The binder covers a patch of the cytokinin riboside 5'-monophosphate phosphoribohydrolase from Actinomycetes where an exposed β-strand edge runs beside a helix, with nonpolar side chains between them and polar and charged residues around the rim. All structures and binding outcomes described here are computational estimates, and none has been measured.

Target sequence: MGEKYVAQAREFGQQLADRDITLVYGGGHVGLMGEIADGVLENGGHVVGVMPRHLVDEEIAHPGLSALLVVDSMAERKQVMTDLADGFVALPGGVGTLDEVFEVWTGLQLGTHGKPVALCNSRFWQPLVTGLAAMAGEGFIRAADFDSLILTEGAAETLERFEGWQPPRPRWS

The starting design, an 81-residue minibinder: MKREIFEDLVEFLKKNKDVIISELGDDYIIFYTPKGSKFTIEYDNGIIIIDIKIKDGNYEDMKKILKKLHEIMEKLFRKDR

In silico complex, binder last:
Amino acid sequence: MGEKYVAQAREFGQQLADRDITLVYGGGHVGLMGEIADGVLENGGHVVGVMPRHLVDEEIAHPGLSALLVVDSMAERKQVMTDLADGFVALPGGVGTLDEVFEVWTGLQLGTHGKPVALCNSRFWQPLVTGLAAMAGEGFIRAADFDSLILTEGAAETLERFEGWQPPRPRWS
Amino acid sequence: MKREIFEDLVEFLKKNKDVIISELGDDYIIFYTPKGSKFTIEYDNGIIIIDIKIKDGNYEDMKKILKKLHEIMEKLFRKDR
């Protein structure tokens, strides 16, 4: 289970490294996050991890990290990761992935950042997108905000869509 | 290569008017932002470790410094390829 997702994660890492894009992530080496990091590192790229201090002692940070940023809390971790990244990509995941996607996507909607947000692996993400489209159709999501969420099949498409991307206008205050 | 990055970060910090360096060793530097956030940067086992203690939610001056440190590291990462 998950072998196709592992292969996609490794490919994404390779594409980042090939384009000299630094990965900024949570710093661990377990799960798909670790597989992305491994893909970057195996192809000569660089990886920056961001971890809350209380987890550094409990978990061994990925040994291949180029830099490790240690902060006091998960909230600070999210802020630092958001500030350092030039774009955000969600690979297949669960509720934790959704929490992070919605946080960065809401930030885009409110104008706290102007960076692209993508869901990579359209087959996996399509049920969510269908639900969001229904919400947009009922007026709960502004059409421009729904359209700002990028849905792609894979790494190359995602990174190409990030080039030249422009944010929508922020919501009216 | 990563030690060279650490050394370049230290040189940037020595020239930065907005930071107050409190301690500098062979493999580490401790400094503060104007509003009191503390950075400890150390080079340990091939990894650059940046420990950040944000003072009372004064995020903006910490963010400004952090982004500059990241830019320096990214430039040197690219030379490594």
């Amino acid at each position: 289970m998950g072998e196709k997702y592992v292969a996609q994660a490794r490919e994404f890492g390779q594409q980042l490294a090939d384009r000299d894009i630094t990965l900024v992530y949570g710093g661990g080496h377990v799960g798909l996050m670790g597989e992305i990091a491994d893909g970057v590192l195996e192809n000569g790229g660089h990886v920056v991890g961001v971890m809350p201090r209380h987890l550094v002692d409990e978990e061994i940070a990925h040994p291949g990290l180029s830099a490790l940023l240690v902060v006091d809390s998960m909230a600070e971790r999210k802020q630092v990761m958001t500030d350092l990244a030039d774009g955000f990509v969600a690979l297949p995941g669960g509720v934790g992935t959704l929490d992070e996607v919605f946080e960065v996507w809401t930030g885009l909607q409110l104008g706290t950042h102007g960076k692209p947000v993508a869901l990579c692996n359209s087959r996996f993400w399509q049920p969510l997108v269908t639900g969001l489209a229904a919400m947009a159709g009922e007026g709960f999501i502004r059409a421009a905000d729904f359209d700002s969420l990028i849905l792609t099949e894979g790494a190359a498409e995602t990174l190409e869509r990030f080039e030249g991307w422009q944010p929508p206008r922020p919501r009216w205050s | 290569m990563k030690r060279e990055i650490f050394e370049d970060l230290v040189e940037f910090l020595k020239k930065n008017k907005d930071v107050i360096i409190s301690e500098l060793g062979d493999d580490y530097i401790i400094f503060y932002t104007p509003k009191g956030s503390k950075f400890t940067i150390e080079y340990d086992n091939g990894i650059i470790i940046i420990d950040i203690k944000i003072k009372d939610g004064n995020y903006e001056d910490m963010k400004k410094i952090l982004k500059k440190l990241h830019e320096i590291m990214e430039k040197l990462f690219r030379k490594d390829r």

The binder's fourth strand pairs with the target's edge strand, with binder I48, I50 and I52 making backbone hydrogen bonds to target S66, L68 and V70. Its second helix lies alongside, reaching from target Q79 and D83, past L84, to T22 and H46. Each step mutates the best design so far and is compared with it.

## Step 1: I48→T

I48→T, in the binder's pairing strand, leaves predicted binding about the same and is not kept. Threonine retains the backbone hydrogen bonds to target S66 and L68 but gives up the packing against A67. The binder also shifts, gaining some contacts and losing others, which may balance out.

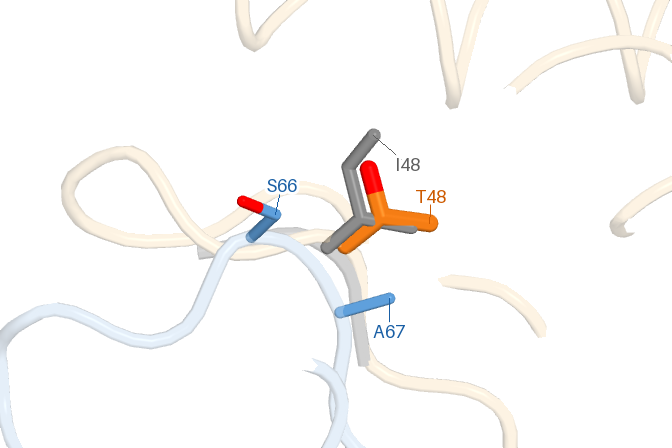
The I48→T site, with the old side chain in gray, the new one in orange and target S66 and A67 in blue. Dashes in these pictures mark polar contacts in a single prediction; the text follows the consensus of the predictions, so the two can differ.

## Step 2: I50→T

Farther along the strand, I50→T is predicted to weaken binding. Threonine still pairs with target L68 and V70 and touches L69, but a smaller, polar side chain probably suits that leucine less well. Binder I48 also loses its hold on target S66 and A67. Isoleucine stays.

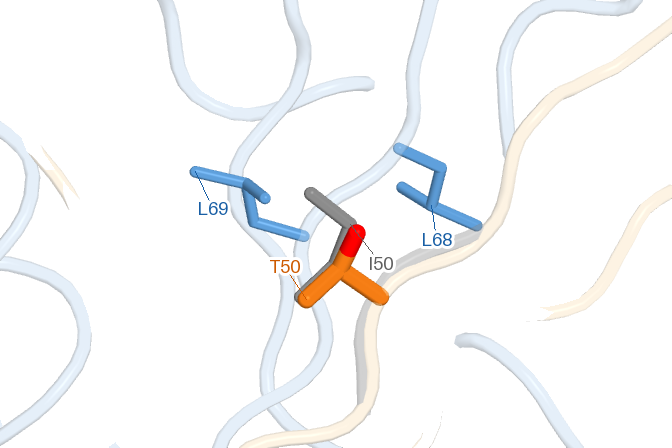
I50→T beside target L68 and L69.

## Step 3: F77→N

F77→N, near the end of the binder's second helix, weakens predicted binding and is dropped. Phenylalanine lies against target T22, H46 and S66, with a backbone hydrogen bond to H46, whereas asparagine keeps only the packing with H46. The small amide seems unable to cover the surface that the ring does.

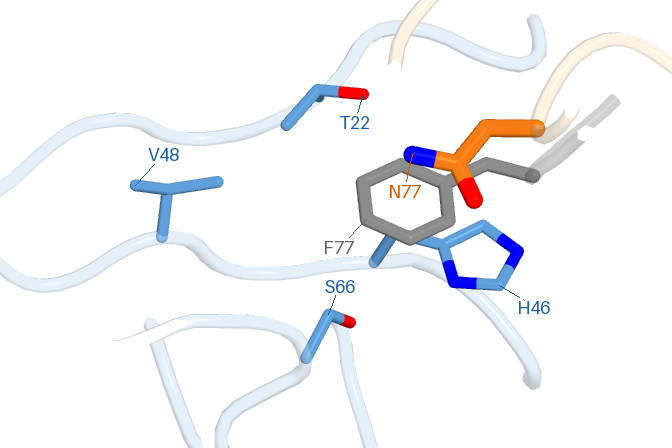
F77→N with target T22, H46, V48 and S66.

## Step 4: I49→M and K63→S

Together, I49→M in the strand and K63→S in the second helix make little difference to predicted binding. Methionine rests on target L68, which isoleucine only grazes, while serine replaces lysine's salt bridge and packing at target D83 with a hydrogen bond. The effects may both be small or may cancel, and neither mutation is carried forward.

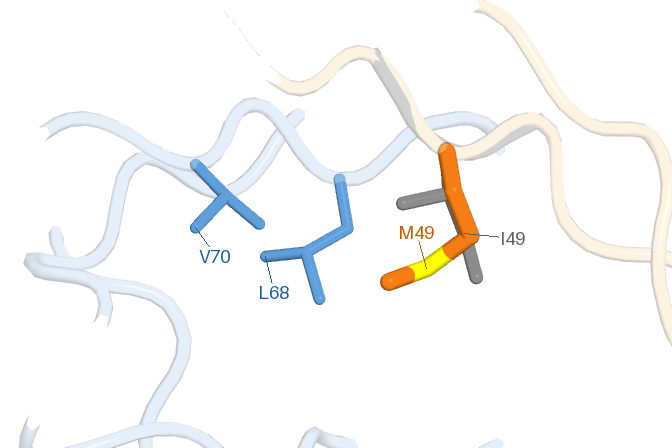
I49→M next to target L68 and V70.

## Step 5: K2→I

In the binder's first helix, K2→I is predicted to weaken binding, so lysine remains. Isoleucine still touches target S66 but cannot donate lysine's hydrogen bond to the backbone of L65. That loss may contribute, as may more distant ones, including the bond from binder E74 to target T22.

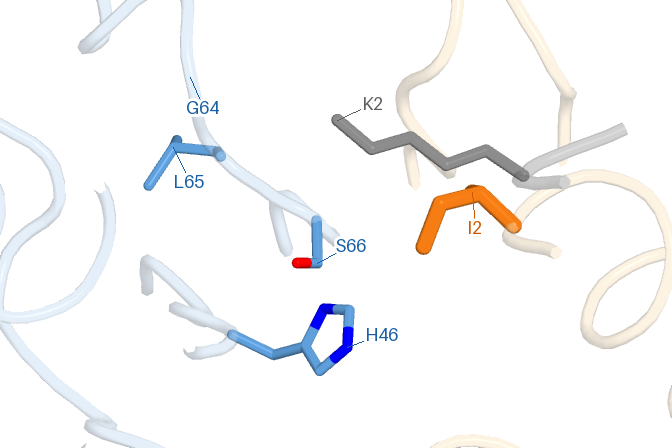
K2→I near target H46, G64, L65 and S66.

## Step 6: K2→L and Y59→F

Combining K2→L with Y59→F weakens modelled binding, and both are discarded. Leucine touches target S66 without bonding to L65. In the second helix, phenylalanine lacks tyrosine's hydroxyl and loses the hydrogen bonds to target D83 and the Q79 backbone, its ring now lying against E76 and Q79. Lost polar contacts are a plausible cause, though the cost cannot be assigned to either site.

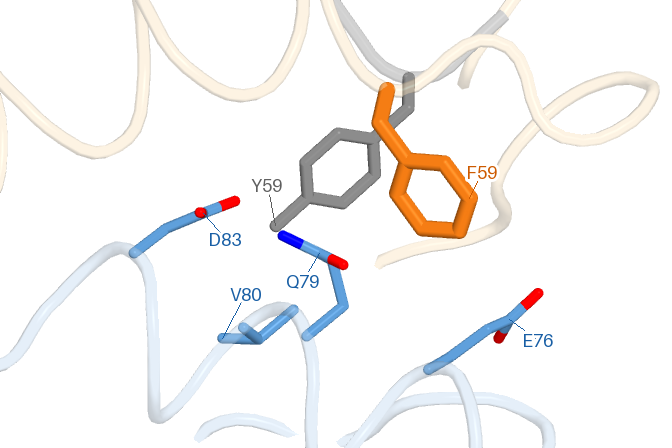
Y59→F with target E76, Q79, V80 and D83.

## Step 7: K2→Y and Y59→T

The pair K2→Y and Y59→T is predicted to weaken binding. The new tyrosine hydrogen-bonds to target H46 and S66 in place of L65, while the short threonine hardly reaches Q79 and loses D83 altogether. The losses at binder position 59 may outweigh any gain at position 2, but the two are not separated. The starting design remains the best design so far.

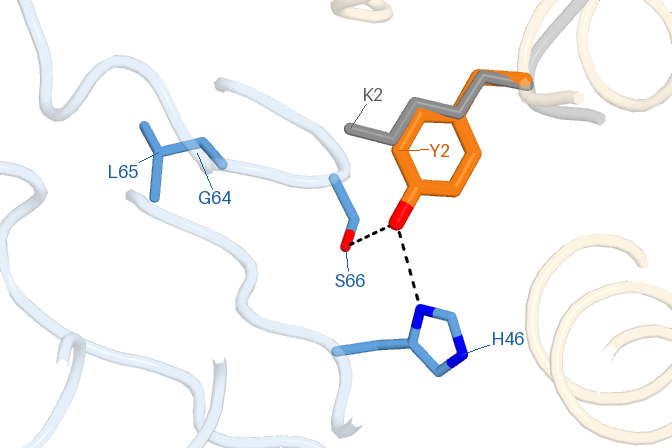
K2→Y among target H46, G64, L65 and S66.

## Step 8: I47→M and K63→M

I47→M with K63→M is predicted to strengthen binding, and both are carried forward. In the strand, M47 keeps the contact with target A67 and adds L65. In the helix, M63 gives up the salt bridge to target D83 but lies against both D83 and L84. Flexible nonpolar side chains appear to extend the packing onto these leucines, although neither mutation can be credited alone.

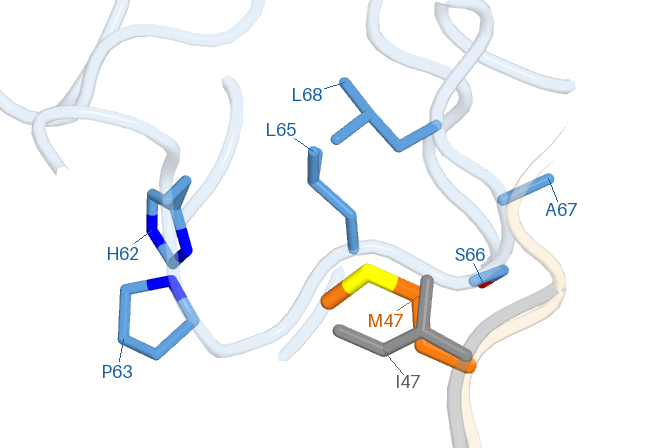
I47→M with target H62, P63, L65, S66, A67 and L68.

## Step 9: M47→W

With M47→W, predicted binding weakens, so methionine stays. Tryptophan leaves target L65 and A67 for A61, P63 and L68, and neighbouring binder I48 loses its backbone bond to target S66 and its contact with A67. The bulky, rigid ring probably disturbs this end of the strand pairing.

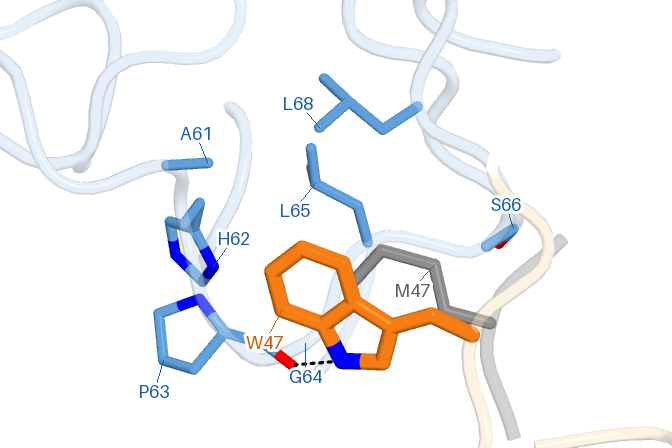
M47→W along target A61 through S66, and L68.

## Step 10: F77→W

F77→W is predicted to strengthen binding and joins the two methionines in the best design so far. Phenylalanine in this background touches target H46 and S66, and tryptophan reaches V48 and A67 as well. The backbone hydrogen bond to H46 disappears, as does the packing of binder D80 there, so the wider nonpolar coverage seems to more than repay those losses.

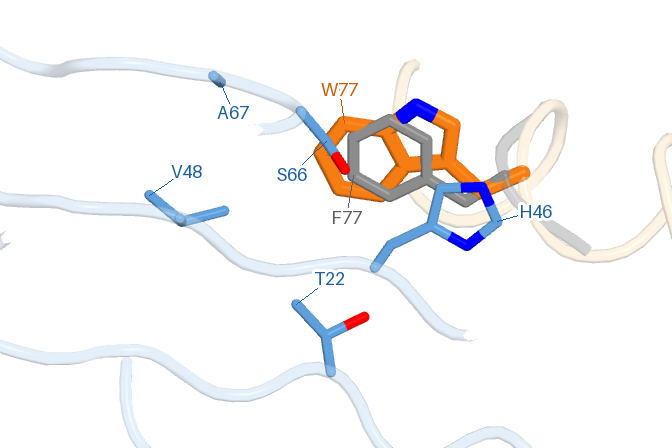
F77→W with target T22, H46, V48, S66 and A67.

## Step 11: E74→Q

E74→Q, in the second helix, has no clear effect on predicted binding and is not retained. Glutamine hydrogen-bonds to target T22 just as glutamate does, which suggests that this contact needs no negative charge.

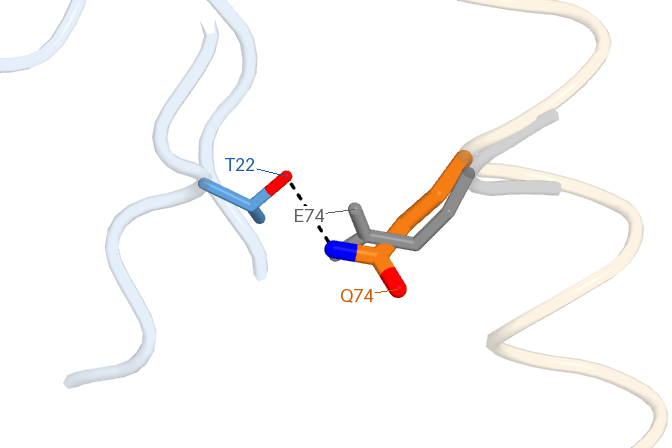
E74→Q beside target T22.

## Step 12: W77→K

W77→K is predicted to weaken binding sharply, and tryptophan stays. Lysine touches only target H46, abandoning V48, S66 and A67. The binder shifts, its I48 comes away from target A67, and its R81 loses the salt bridge to target D20. A slender, charged chain is apparently a poor substitute for a broad ring that may help seat the whole helix.

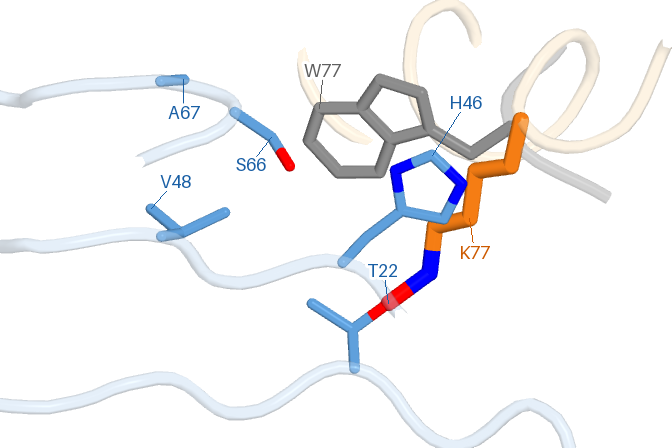
W77→K with target T22, H46, V48, S66 and A67.

## Step 13: M1→Q

At the binder's N terminus, M1→Q leaves predicted binding essentially unchanged. Neither residue makes a lasting contact with the target, and the mutation is set aside.

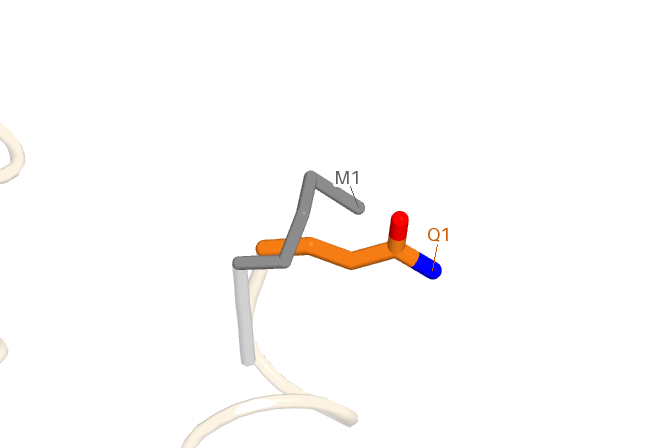
M1→Q, with no target residue close enough to be drawn.

## Step 14: K53→R and E71→K

After K53→R and E71→K, predicted binding is about level, and neither is kept. The new arginine at the end of the strand forms a salt bridge with target D72. Like the lysine, it also rests against target R53, and the closeness of the positive charges may offset the gain. Binder position 71, in the second helix, has no stable target contact with either charge.

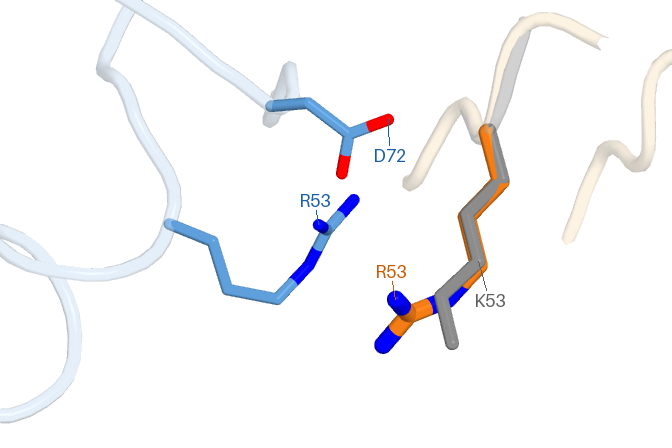
Binder K53→R beside target R53 and D72.

## Step 15: K53→R

On its own, K53→R neither strengthens nor weakens predicted binding appreciably, so lysine remains. Arginine again lies against the like-charged target R53, this time without the bridge to D72. That bridge therefore looks unreliable, and the outcome is similar with or without it.

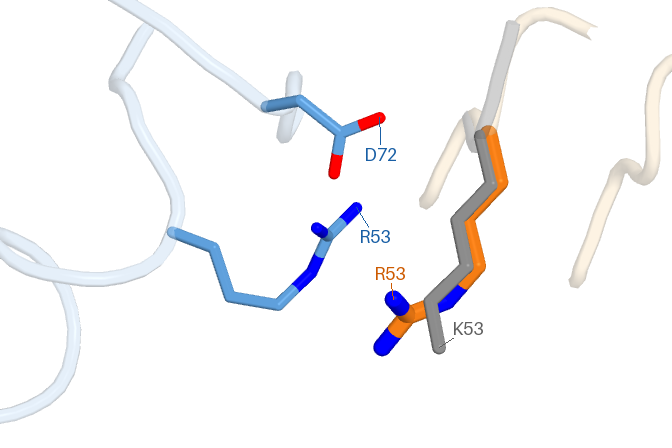
The single binder mutation K53→R with target R53 and D72.

## Step 16: D61→E

D61→E makes no real difference to predicted binding and is not adopted. It lengthens an acidic side chain in the second helix, and neither version engages the target consistently.

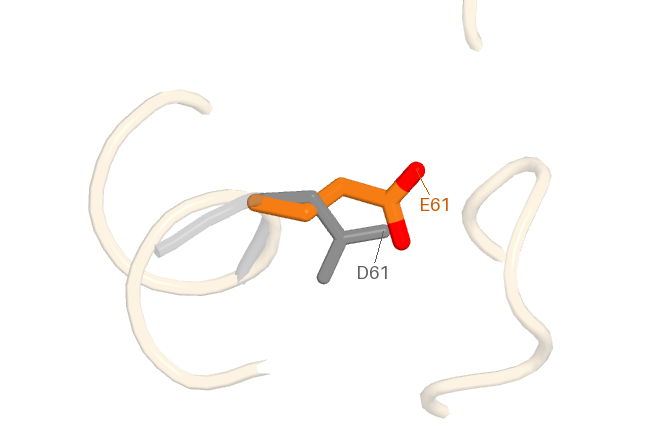
D61→E, with no target residue near enough to appear.

## Step 17: I41→V and I54→L

I41→V and I54→L together leave predicted binding much as it is, and neither is taken up. Binder position 41, in the third strand, has no persistent target contact before or after. In the loop following the pairing strand, L54 keeps the packing against target E76 and adds a backbone hydrogen bond to D72, with no evident benefit.

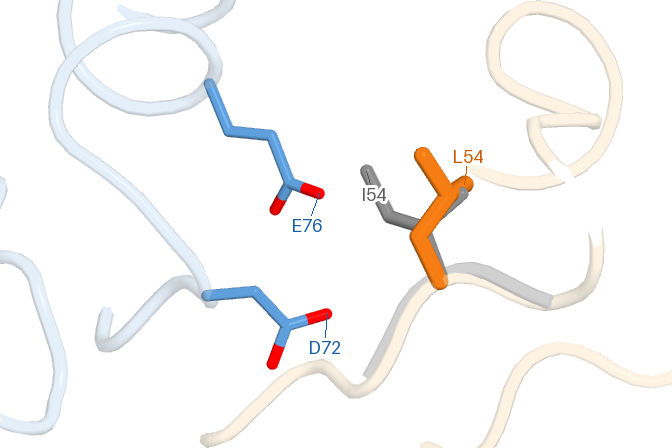
I54→L near target D72 and E76.

## What this target wants from a binder

The best design overall comes from step 10. It carries I47→M, K63→M and F77→W, and is predicted to bind far more strongly than the start, with a confidently modelled interface.

Final sequence: MKREIFEDLVEFLKKNKDVIISELGDDYIIFYTPKGSKFTIEYDNGMIIIDIKIKDGNYEDMMKILKKLHEIMEKLWRKDR

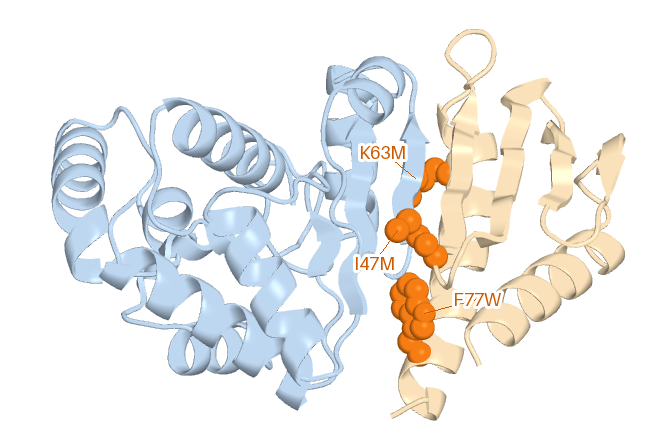
The whole final complex, with the target in pale blue, the binder in pale orange and the side chains that differ from the start as orange spheres.

The predictions favor a strand paired with target S66, L68 and V70 through binder positions 48, 50 and 52. Isoleucine is preferred to threonine at position 50, over target L69, while position 48 tolerates either. The clearest preference is for a large aromatic side chain at binder position 77, spanning target H46, V48, S66 and A67, where tryptophan does best of the residues tried.

Methionines at binder positions 47 and 63 are favored as a pair, lying in the final model against target P63 and L65, and D83 and L84, respectively. A salt bridge from position 63 appears dispensable. Around this packing, binder Y59 hydrogen-bonds to target Q79 and D83, and either glutamate or glutamine at position 74 serves target T22. Binder D51 and R81 form salt bridges with target R53 and D20, though their importance is untested. Binder K2 and Y59 are worth keeping, with the cautions that K2 has no steady target contact in the final model and Y59 is only ever mutated alongside it.

The predictions argue against a small polar or charged residue at position 77, a bulky ring at 47 and a polar residue like threonine at 50. They show little to gain from the conservative swaps at 53 and 54, or from mutating positions that do not touch the target.